# Designing a minibinder against orotidine-5'-phosphate decarboxylase, one mutant at a time

The target is orotidine-5'-phosphate decarboxylase from a Chloroflexota bacterium, an enzyme that makes UMP, a building block of RNA. The binder is a small protein of 83 residues.

Target sequence: MDNTMRAYARALFQTLAMDAATVSPYLGGDSIEEFSRFEDRGVYVVCRSSNPGAEDLQHLDARGEPIFLHVAGLAEKLNRHGNIGLVVGATAPEAIADVRRASKLPFLIPGIGAQGGDLSGAVKAAWNGDRASALLSASRSIMFDRNPGRAAETLRTQINSVISTLTP

Starting binder sequence: MPLFAIAFFGGKLVLFASFSEEELEEILTNEEAFDKFYEETSEDLLNLADSVKDPELKKQILEKVERLKKSYEEYKRENPDKF

This is the structural model for those sequences.
């Protein structure tokens, strides 16, 4: 058990009152569980990112699969409280779909505005039949907009419009 | 610095932490950084709430502002010598 991770989880969820946090899979399941034991809070394990350095470890082959798919499997195993998801970069919808084929966990998809992401493609690739399939992070594009509330409602409407094409 | 994500269907607001260990340590050990975090996050959320027309989303945002304020006050009360 990692006492440093326990202290960080308390700081993030209690002291700073955050609803969710990203966590690294690198130290393994016991460090992740220090966060996920806060059952009313979300824990998103970094699975596949879009930065150039992602290829250093995440794409290495292990037993015929890239490491990022092993991370998805680990997160599935650890999800005893239903509060674990995966961070999946939005460089391209294909990257999201790769992880979705292996996991039904909720995704956190960062950088939609910052990476010029394809919103419709990202939503479609992430969809697992559940309204809680994914969170699309757009904090900068919303908070720095001259009308943040309109920006947030527009993004919500755009996401819901894409979802409506995916449901019968 | 403000960190939130909107859930797919329903527009659920989630305050989301993406701090490095160094950034978190700075916020927790430097009173100016701690105060700035709460001030900026609260201001951003109030700004958002003022411009949102959907009453349920506005309510969710205001509830998060109140939770942040409560947590800020409790931490200051419980840790008077930490800063």
């Amino acid at each position: 058990m990692d006492n440093t991770m326990r202290a960080y989880a308390r700081a993030l969820f209690q002291t700073l009152a955050m609803d969710a946090a990203t966590v690294s899979p690198y130290l393994g399941g016991d460090s992740i569980e220090e966060f996920s034991r806060f059952e009313d809070r979300g824990v998103y394990v970094v699975c596949r990112s879009s930065n150039p350095g992602a290829e250093d470890l995440q794409h290495l082959d292990a037993r015929g699969e890239p490491i990022f798919l092993h991370v998805a499997g680990l997160a599935e195993k650890l999800n005893r409280h239903g509060n674990i998801g995966l961070v999946v970069g939005a460089t391209a919808p294909e990257a999201i779909a790769d992880v979705r084929r292996a996991s039904k966990l909720p995704f956190l998809i960062p950088g939609i505005g910052a990476q010029g992401g394809d919103l419709s493609g990202a939503v479609k690739a992430a969809w697992n039949g559940d309204r809680a399939s994914a969170l699309l992070s757009a904090s900068r594009s919303i908070m720095f907009d001259r009308n943040p509330g309109r920006a947030a409602e527009t993004l919500r409407t755009q996401i819901n419009s894409v979802i409506s094409t995916l449901t019968p | 610095m403000p960190l939130f994500a909107i859930a797919f269907f329903g527009g659920k607001l989630v305050l989301f932490a993406s701090f490095s260990e160094e950034e978190l340590e700075e916020i927790l050990t430097n009173e100016e950084a701690f105060d700035k975090f709460y001030e900026e996050t609260s201001e951003d959320l109030l700004n958002l709430a003022d411009s949102v027309k959907d009453p349920e989303l506005k309510k969710q945002i205001l509830e998060k502002v109140e939770r942040l304020k409560k947590s800020y006050e409790e931490y200051k009360r419980e840790n008077p010598d930490k800063f």

The site combines a target helix (Tyr8 to Leu16), a neighboring strand (Ala20 to Thr22), a second strand (Ala134 to Ser139) and the stretch from Arg140 to Arg156. Much of it is nonpolar, with charges at Asp19, Arg140, Glu153 and Arg156. The binder lays two strands and three helices against it. Its second strand pairs with the target's backbone around Asp19 to Thr22, while helix 1 covers Tyr8, Ala11 and Leu12. All structures and outcomes here are computed, not measured, and real binding may differ.

Each mutant is compared with the current lead, which at first is the starting design.

1. The first mutant combines p.Leu15Trp, p.Phe16Tyr and p.Val52Ser. Once these are made, the interaction with the target is predicted to be preserved as in the current lead. Trp15 keeps the strand's backbone pairing with the target's Asp19 and Ala20 and adds packing on Met18. Tyr16 gives up Tyr44 but hydrogen-bonds to Ser137. Ser52 trades packing on Gly149 and Glu153 for a hydrogen bond to Glu153. Gains and losses probably offset each other, and the starting design remains the lead.

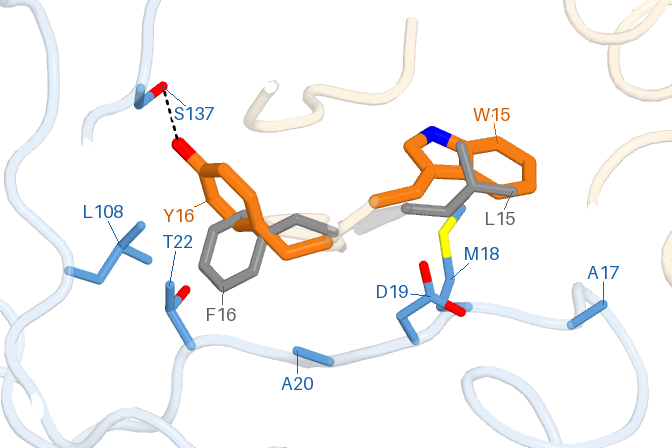
p.Leu15Trp and p.Phe16Tyr near the target's Met18, Asp19 and Ser137, with old side chains in gray, new ones in orange and target residues in blue. Here and below, any dashes link polar atoms that lie close in one sampled model; the description keeps to bonds found in a majority of the models.

2. Next come p.Phe9Val, p.Phe16Ile and p.Leu57Ser. The predicted outcome is no real change in binding to the target. On strand 1, Phe9 packs on the target's Arg131 and Ile163, whereas Val9 packs on Leu135. Ile16 loses Thr22 and Tyr44 but still covers Ala20 and Leu108. Position 57, on helix 3, makes only slight contact either way. The nonpolar character of positions 9 and 16 survives, which may be why the smaller side chains are tolerated. The lead is unchanged.

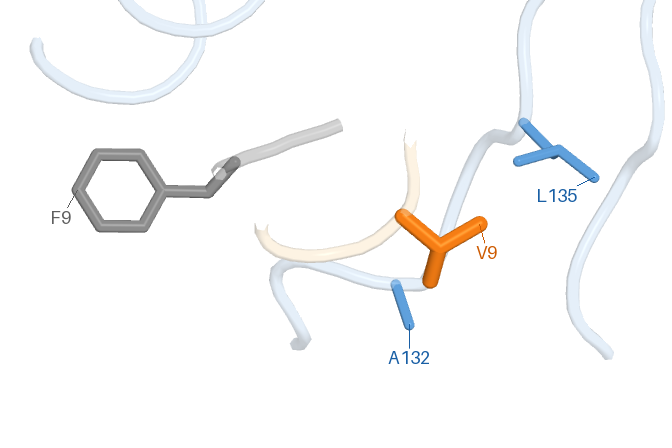
p.Phe9Val beside the target's Ala132 and Leu135.

3. This mutant carries p.Leu13His, p.Lys53Arg, p.Asp54Tyr and p.Ser71Gln. The combination is predicted to compromise affinity for the target severely. Asp54 forms a salt bridge with the target's Arg156, which Tyr54 cannot. On helix 3, the Ser71 side chain hydrogen-bonds to the backbone of Gln14 and Thr15, while Gln71 only packs on Ala17. Arg53 keeps its backbone hydrogen bond to Glu153, and position 13 grazes Asp19 before and after. The lost polar contacts may contribute, but the four edits cannot be separated. None is kept.

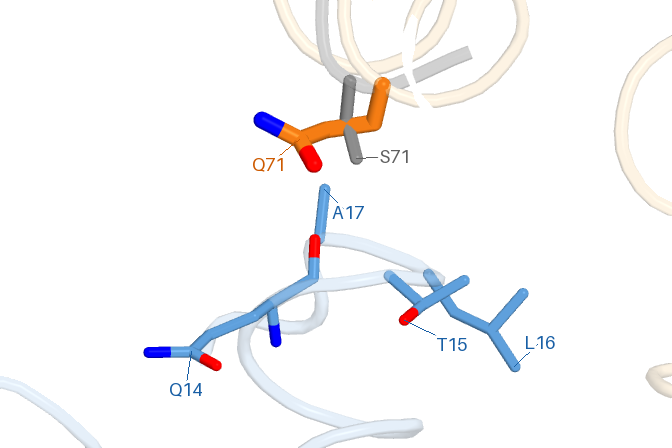
p.Ser71Gln near the target's Gln14, Thr15 and Ala17.

4. Here the replacements are p.Leu28Ala and p.Leu45Lys. Carrying them, the binder is predicted to be badly impaired in binding relative to the current lead. Leu28, on helix 1, packs on the target's Ala11 and Thr15, and Ala28 only grazes Ala11. Position 45, on helix 2, has no steady target contact with either residue. The shorter side chain at 28 probably leaves nonpolar surface uncovered, though a share of the loss could come from Lys45. The starting design stays in front.

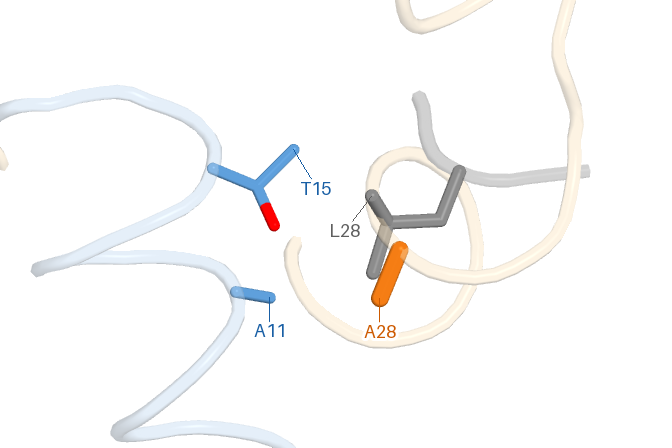
p.Leu28Ala against the target's Ala11 and Thr15.

5. The pair p.Ile6Ala and p.Leu48Met follows. Once both are made, the interaction with the target is predicted to hold at the level of the current lead. Position 6, on strand 1, has only light contact with Leu136, and Ala6 touches Leu136 and Ser137 just as lightly. On helix 2, Leu48 packs on Pro148, while Met48 reaches Met143 and Gly149 too. The longer side chain finds more surface, but no overall gain is predicted, and the lead does not move.

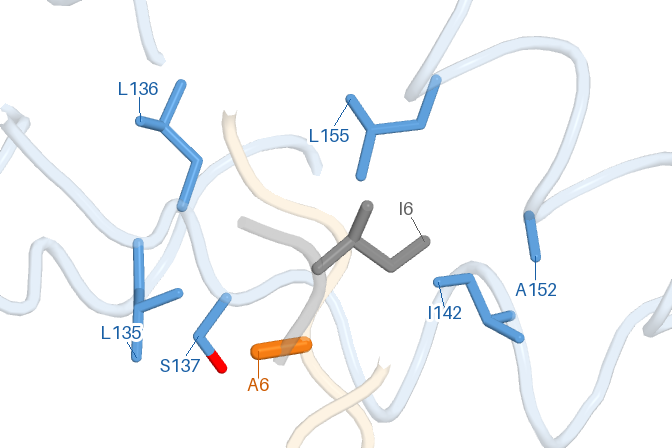
p.Ile6Ala facing the target's Leu135, Leu136 and Ser137.

6. This mutant joins p.Phe9Tyr with p.Glu21Leu. The expected outcome is no real change in binding to the target. Tyr9 leaves Arg131 and Ile163 and packs on Ala132. On helix 1, Glu21 rests on the target's Tyr8, and Leu21 does the same. An aromatic ring remains at 9 and the Tyr8 contact remains at 21, which fits the flat result. Neither edit is carried forward.

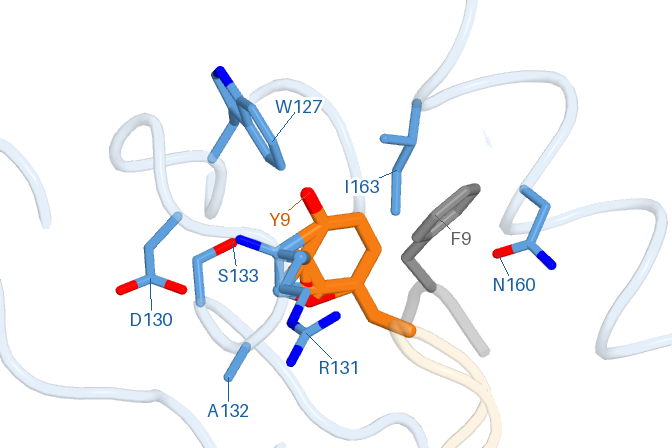
p.Phe9Tyr near the target's Arg131, Ala132 and Ile163.

7. Three replacements come together: p.Leu3Gln, p.Leu24Tyr and p.Tyr75Lys. The mutant is predicted to spare affinity for the target. Tyr24, on helix 1, keeps Leu24's packing on Tyr8, Ala11 and Leu12 and hydrogen-bonds to the backbone of the target's Ala7. Gln3 gains a hydrogen bond to Ser137 where Leu3 had no steady contact. Lys75 still packs on Thr15, as Tyr75 did. The added polar contacts bring no predicted benefit overall, and the starting design is still the lead.

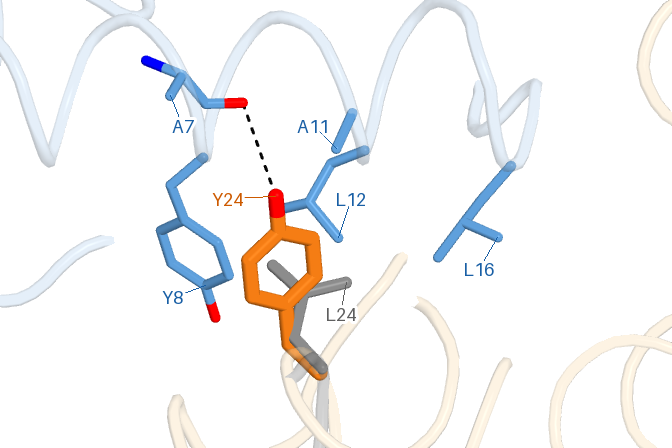
p.Leu24Tyr against the target's Ala7, Tyr8, Ala11 and Leu12.

8. Now p.Ala17Val is paired with p.Tyr72Phe. Carrying both, the binder is predicted to be impaired in binding relative to the current lead. Ala17 sits on strand 2, packing on Leu12, Met18 and Ala21 and pairing through its backbone with Ala20 and Thr22. Val17 keeps only the Met18 contact. Phe72, on helix 3, merely brushes Thr15. The bulkier residue may disturb the strand pairing here, but the pair of edits leaves the cause open. The lead stays as it was.

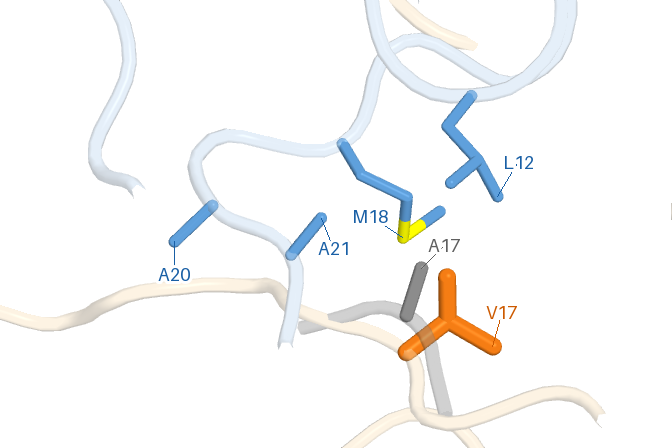
p.Ala17Val beside the target's Leu12, Met18, Ala20 and Ala21.

9. The next mutant has p.Pro2Asp and p.Phe8Lys. Once they are made, the interaction with the target is predicted to be undermined. Phe8, on strand 1, lies lightly against Ala134, Leu136 and Ile159, and Lys8 packs on Leu135 instead. Position 2 shifts from slight contact with Met143 to slight contact with Arg140. Putting a charge among nonpolar residues is a likely cost at position 8, although Asp2 may also matter. Both edits are dropped.

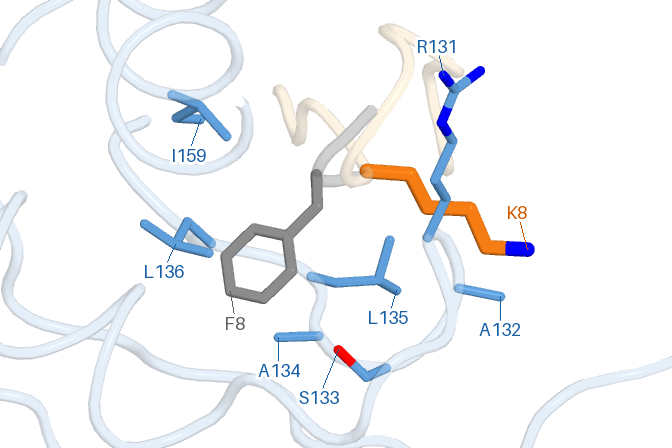
p.Phe8Lys among the target's Ala134, Leu135, Leu136 and Ile159.

10. This mutant brings p.Ala5Ser, p.Ser51Thr and p.Glu56Asp. The predicted outcome is a gain in binding to the target. Thr51, on helix 2, keeps Ser51's hydrogen bond to the backbone of Gly149 and adds packing on Pro148. On helix 3, Glu56 has no steady contact, while Asp56 forms a salt bridge with Arg156. Ser5 makes only light contact. The new charge pair and the extra methyl group may both help, but their shares are unknown. All three edits are carried forward, and this mutant becomes the current lead.

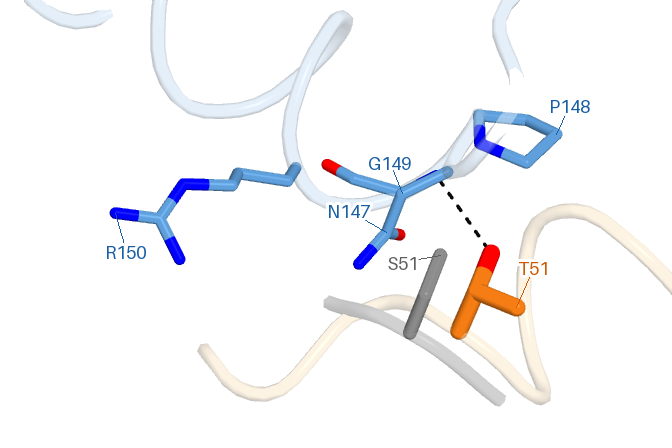
p.Ser51Thr near the target's Pro148 and Gly149.

11. On that lead, p.Phe8Arg, p.Phe9Leu and p.Leu48Phe are tried. The mutant is predicted to compromise affinity for the target. Phe8 now packs on Ala152, Leu155 and Arg156, and Arg8 loses all steady contact. Leu9 trades Ala132 and Leu135 for Trp127, Arg131, Ala134 and Ile163. Phe48 keeps Pro148 and adds Gly149 and Ala152. A positive charge suits neither the nonpolar neighbors nor Arg156, so Arg8 is a plausible culprit, though not an isolated one. The lead holds.

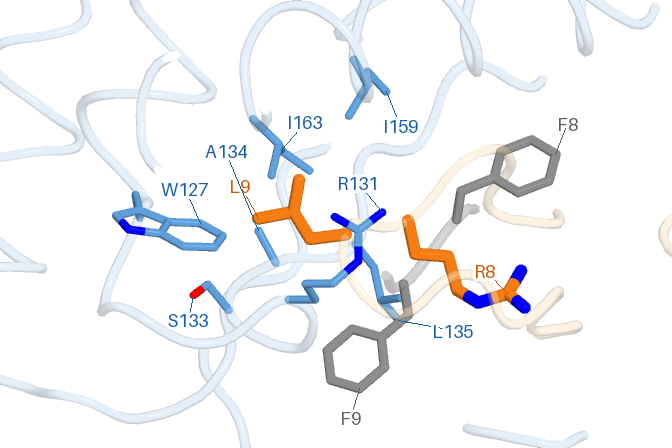
p.Phe8Arg and p.Phe9Leu around the target's Trp127, Arg131, Ala134 and Ile163.

12. The replacements here are p.Leu15Tyr, p.Leu57Asn and p.Tyr72His. Carrying them, the binder is predicted to be impaired in binding relative to the current lead. Tyr15 keeps the backbone pairing with Asp19 and Ala20 and also packs on Asp19. Asn57 retains slight contact with Arg156 but not with Glu153, and position 72 has no steady contact in either form. Elsewhere, Arg67 loses its hydrogen bond to the backbone of Ala17. These changes do not clearly account for the loss. The lead is kept.

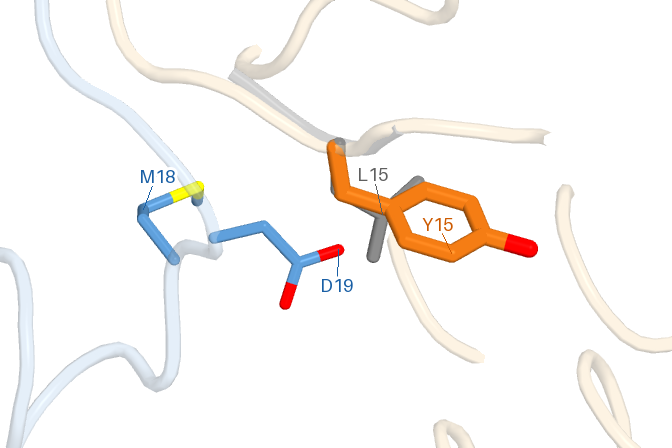
p.Leu15Tyr beside the target's Met18 and Asp19.

13. Four replacements are combined: p.Ala7Val, p.Phe37Met, p.Leu48Tyr and p.Ser71Asn. Once they are made, the interaction with the target is predicted to be strongly undermined. Yet the contacts at these positions look healthy. Val7 holds Leu135 and adds Ser137, Met37 still packs on Leu16, Tyr48 adds Met143, Gly149 and Ala152 to Pro148, and Asn71 keeps its hydrogen bond to the backbone of Gln14. The contacts therefore do not explain the large drop, and no single edit can be blamed. None is adopted.

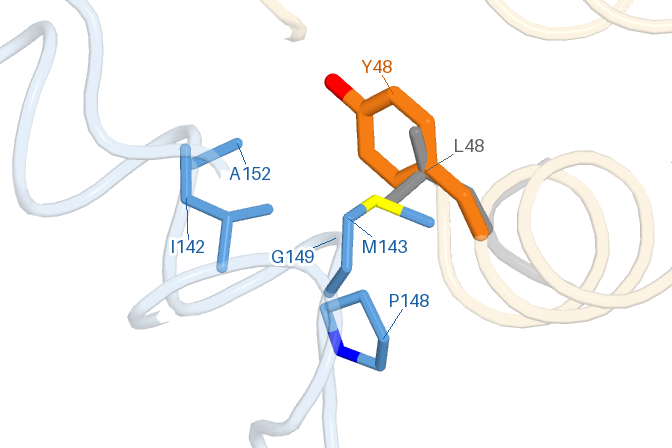
p.Leu48Tyr near the target's Met143, Pro148, Gly149 and Ala152.

14. This mutant has p.Ala17Ile, p.Asp56Val and p.Arg67Leu. The expected outcome is a loss of binding to the target. Ile17 packs on Leu12 as well as Met18, but its backbone pairing moves from Ala20 to Thr22. Val56 cannot form the salt bridge that Asp56 makes with Arg156. Leu67 still packs on Ala17 but gives up Arg67's salt bridge with Asp19 and its hydrogen bond to Ala17's backbone. Lost charge pairing may contribute, with no way to apportion it. The lead remains in place.

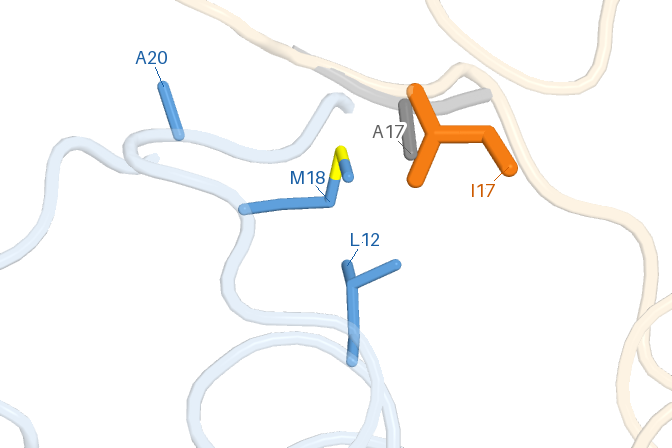
p.Ala17Ile against the target's Leu12, Met18 and Ala20.

15. Next are p.Gly11Asp, p.Leu13Arg and p.Phe19Gln. The mutant is predicted to compromise affinity for the target. Phe19, in the loop after strand 2, packs on Leu12 and Leu16, and Gln19 has no steady contact. Gly11's backbone hydrogen bond to Arg156 disappears with Asp11, and Arg13 loses Leu13's faint touch on Asp19. A polar side chain is a poor match for two leucines, so Gln19 may be part of the problem. All three edits are set aside.

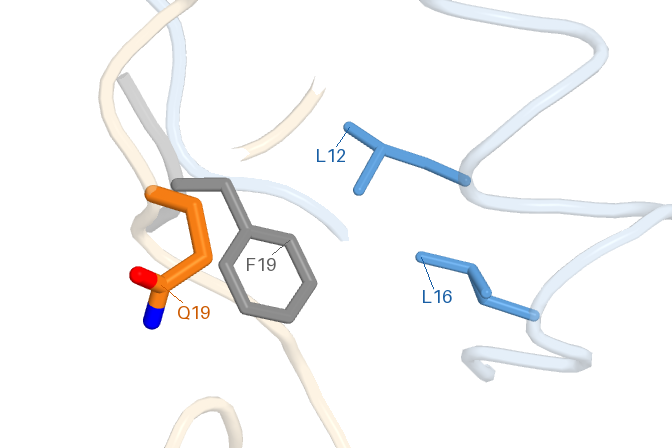
p.Phe19Gln facing the target's Leu12 and Leu16.

16. Two replacements seen before, p.Ala17Val and p.Leu48Met, now appear together. Carrying them, the binder is predicted to be improved in binding relative to the current lead. Met48 keeps Pro148 and adds Met143, Gly149 and Ala152. Val17 still packs on Met18, though Ala17's backbone pairing with Ala20 is missing. The wider reach of methionine may help, but neither edit is isolated, and each fared differently in its earlier company. Both are carried forward in the new lead.

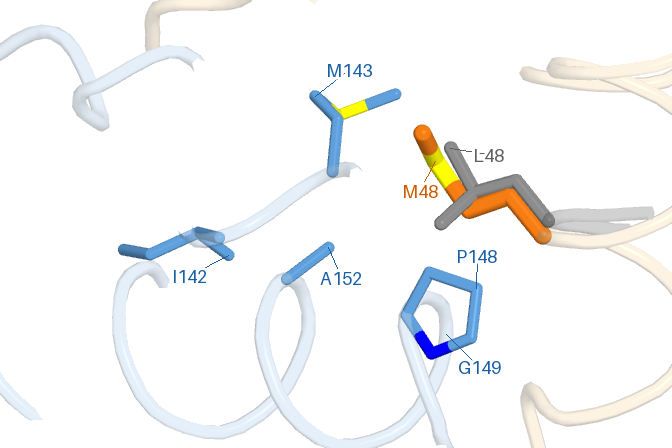
p.Leu48Met near the target's Met143, Pro148, Gly149 and Ala152.

17. The last mutant adds p.Phe4Leu, p.Phe16Val, p.Arg67Lys and p.Leu68Thr. Once these are made, the interaction with the target is predicted to be strengthened. Leu4 pairs through its backbone with Arg140, where Phe4 only grazed Met18 and Met143. Val16 keeps Ala20 and Leu108 but drops Thr22 and Ser137. Lys67 loses Arg67's contacts with Asp19 and Ala17, and Thr68 still touches its surroundings lightly. The new strand pairing may help, but the contacts do not fully explain the gain. All four edits are kept.

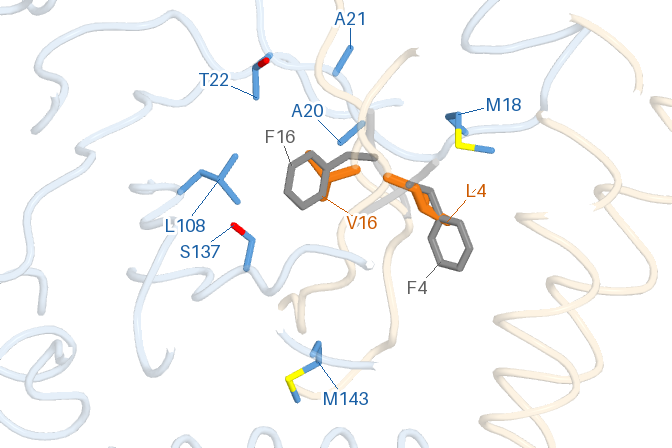
p.Phe4Leu and p.Phe16Val near the target's Met18, Ala20, Leu108 and Met143.

This last mutant is the overall best, and it is predicted to bind far better than the starting design. It carries nine replacements: p.Phe4Leu, p.Ala5Ser, p.Phe16Val, p.Ala17Val, p.Leu48Met, p.Ser51Thr, p.Glu56Asp, p.Arg67Lys and p.Leu68Thr.

Final binder sequence: MPLLSIAFFGGKLVLVVSFSEEELEEILTNEEAFDKFYEETSEDLLNMADTVKDPDLKKQILEKVEKTKKSYEEYKRENPDKF

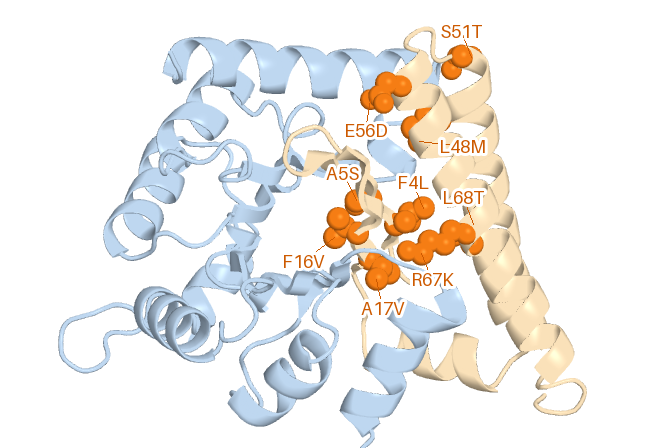
The whole final complex, with the target in pale blue, the binder in pale orange and the side chains that differ from the start as orange spheres.

**What this target wants from a binder**

The predictions favor a nonpolar binder face with a few well-placed polar contacts. On helix 1, position 28 appears to need a leucine-sized side chain against Ala11 and Thr15, and position 24 accepts leucine or tyrosine over Tyr8 and Leu12. Phe19 suits Leu12 and Leu16, and glutamine there appears only in a weaker mutant. Position 8 is best left nonpolar, since both mutants with a positive charge there are predicted to lose binding.

Strand 2 should keep its backbone pairing with Asp19 to Thr22. Position 16 takes several nonpolar side chains, including valine, while valine at 17 depends on its company. Methionine at 48 looks safe and perhaps useful over Pro148 and Gly149; phenylalanine and tyrosine occur there only in weaker mutants, always with other edits.

For polar contacts, the predictions favor aspartate at 54 and 56 facing Arg156, threonine at 51 bonding to Gly149's backbone, and serine at 71 bonding to Gln14's. At 67, lysine is accepted in the best design, whereas leucine appears in a weaker one. Most edits were tested in groups, so these are preferences to test singly, not settled rules.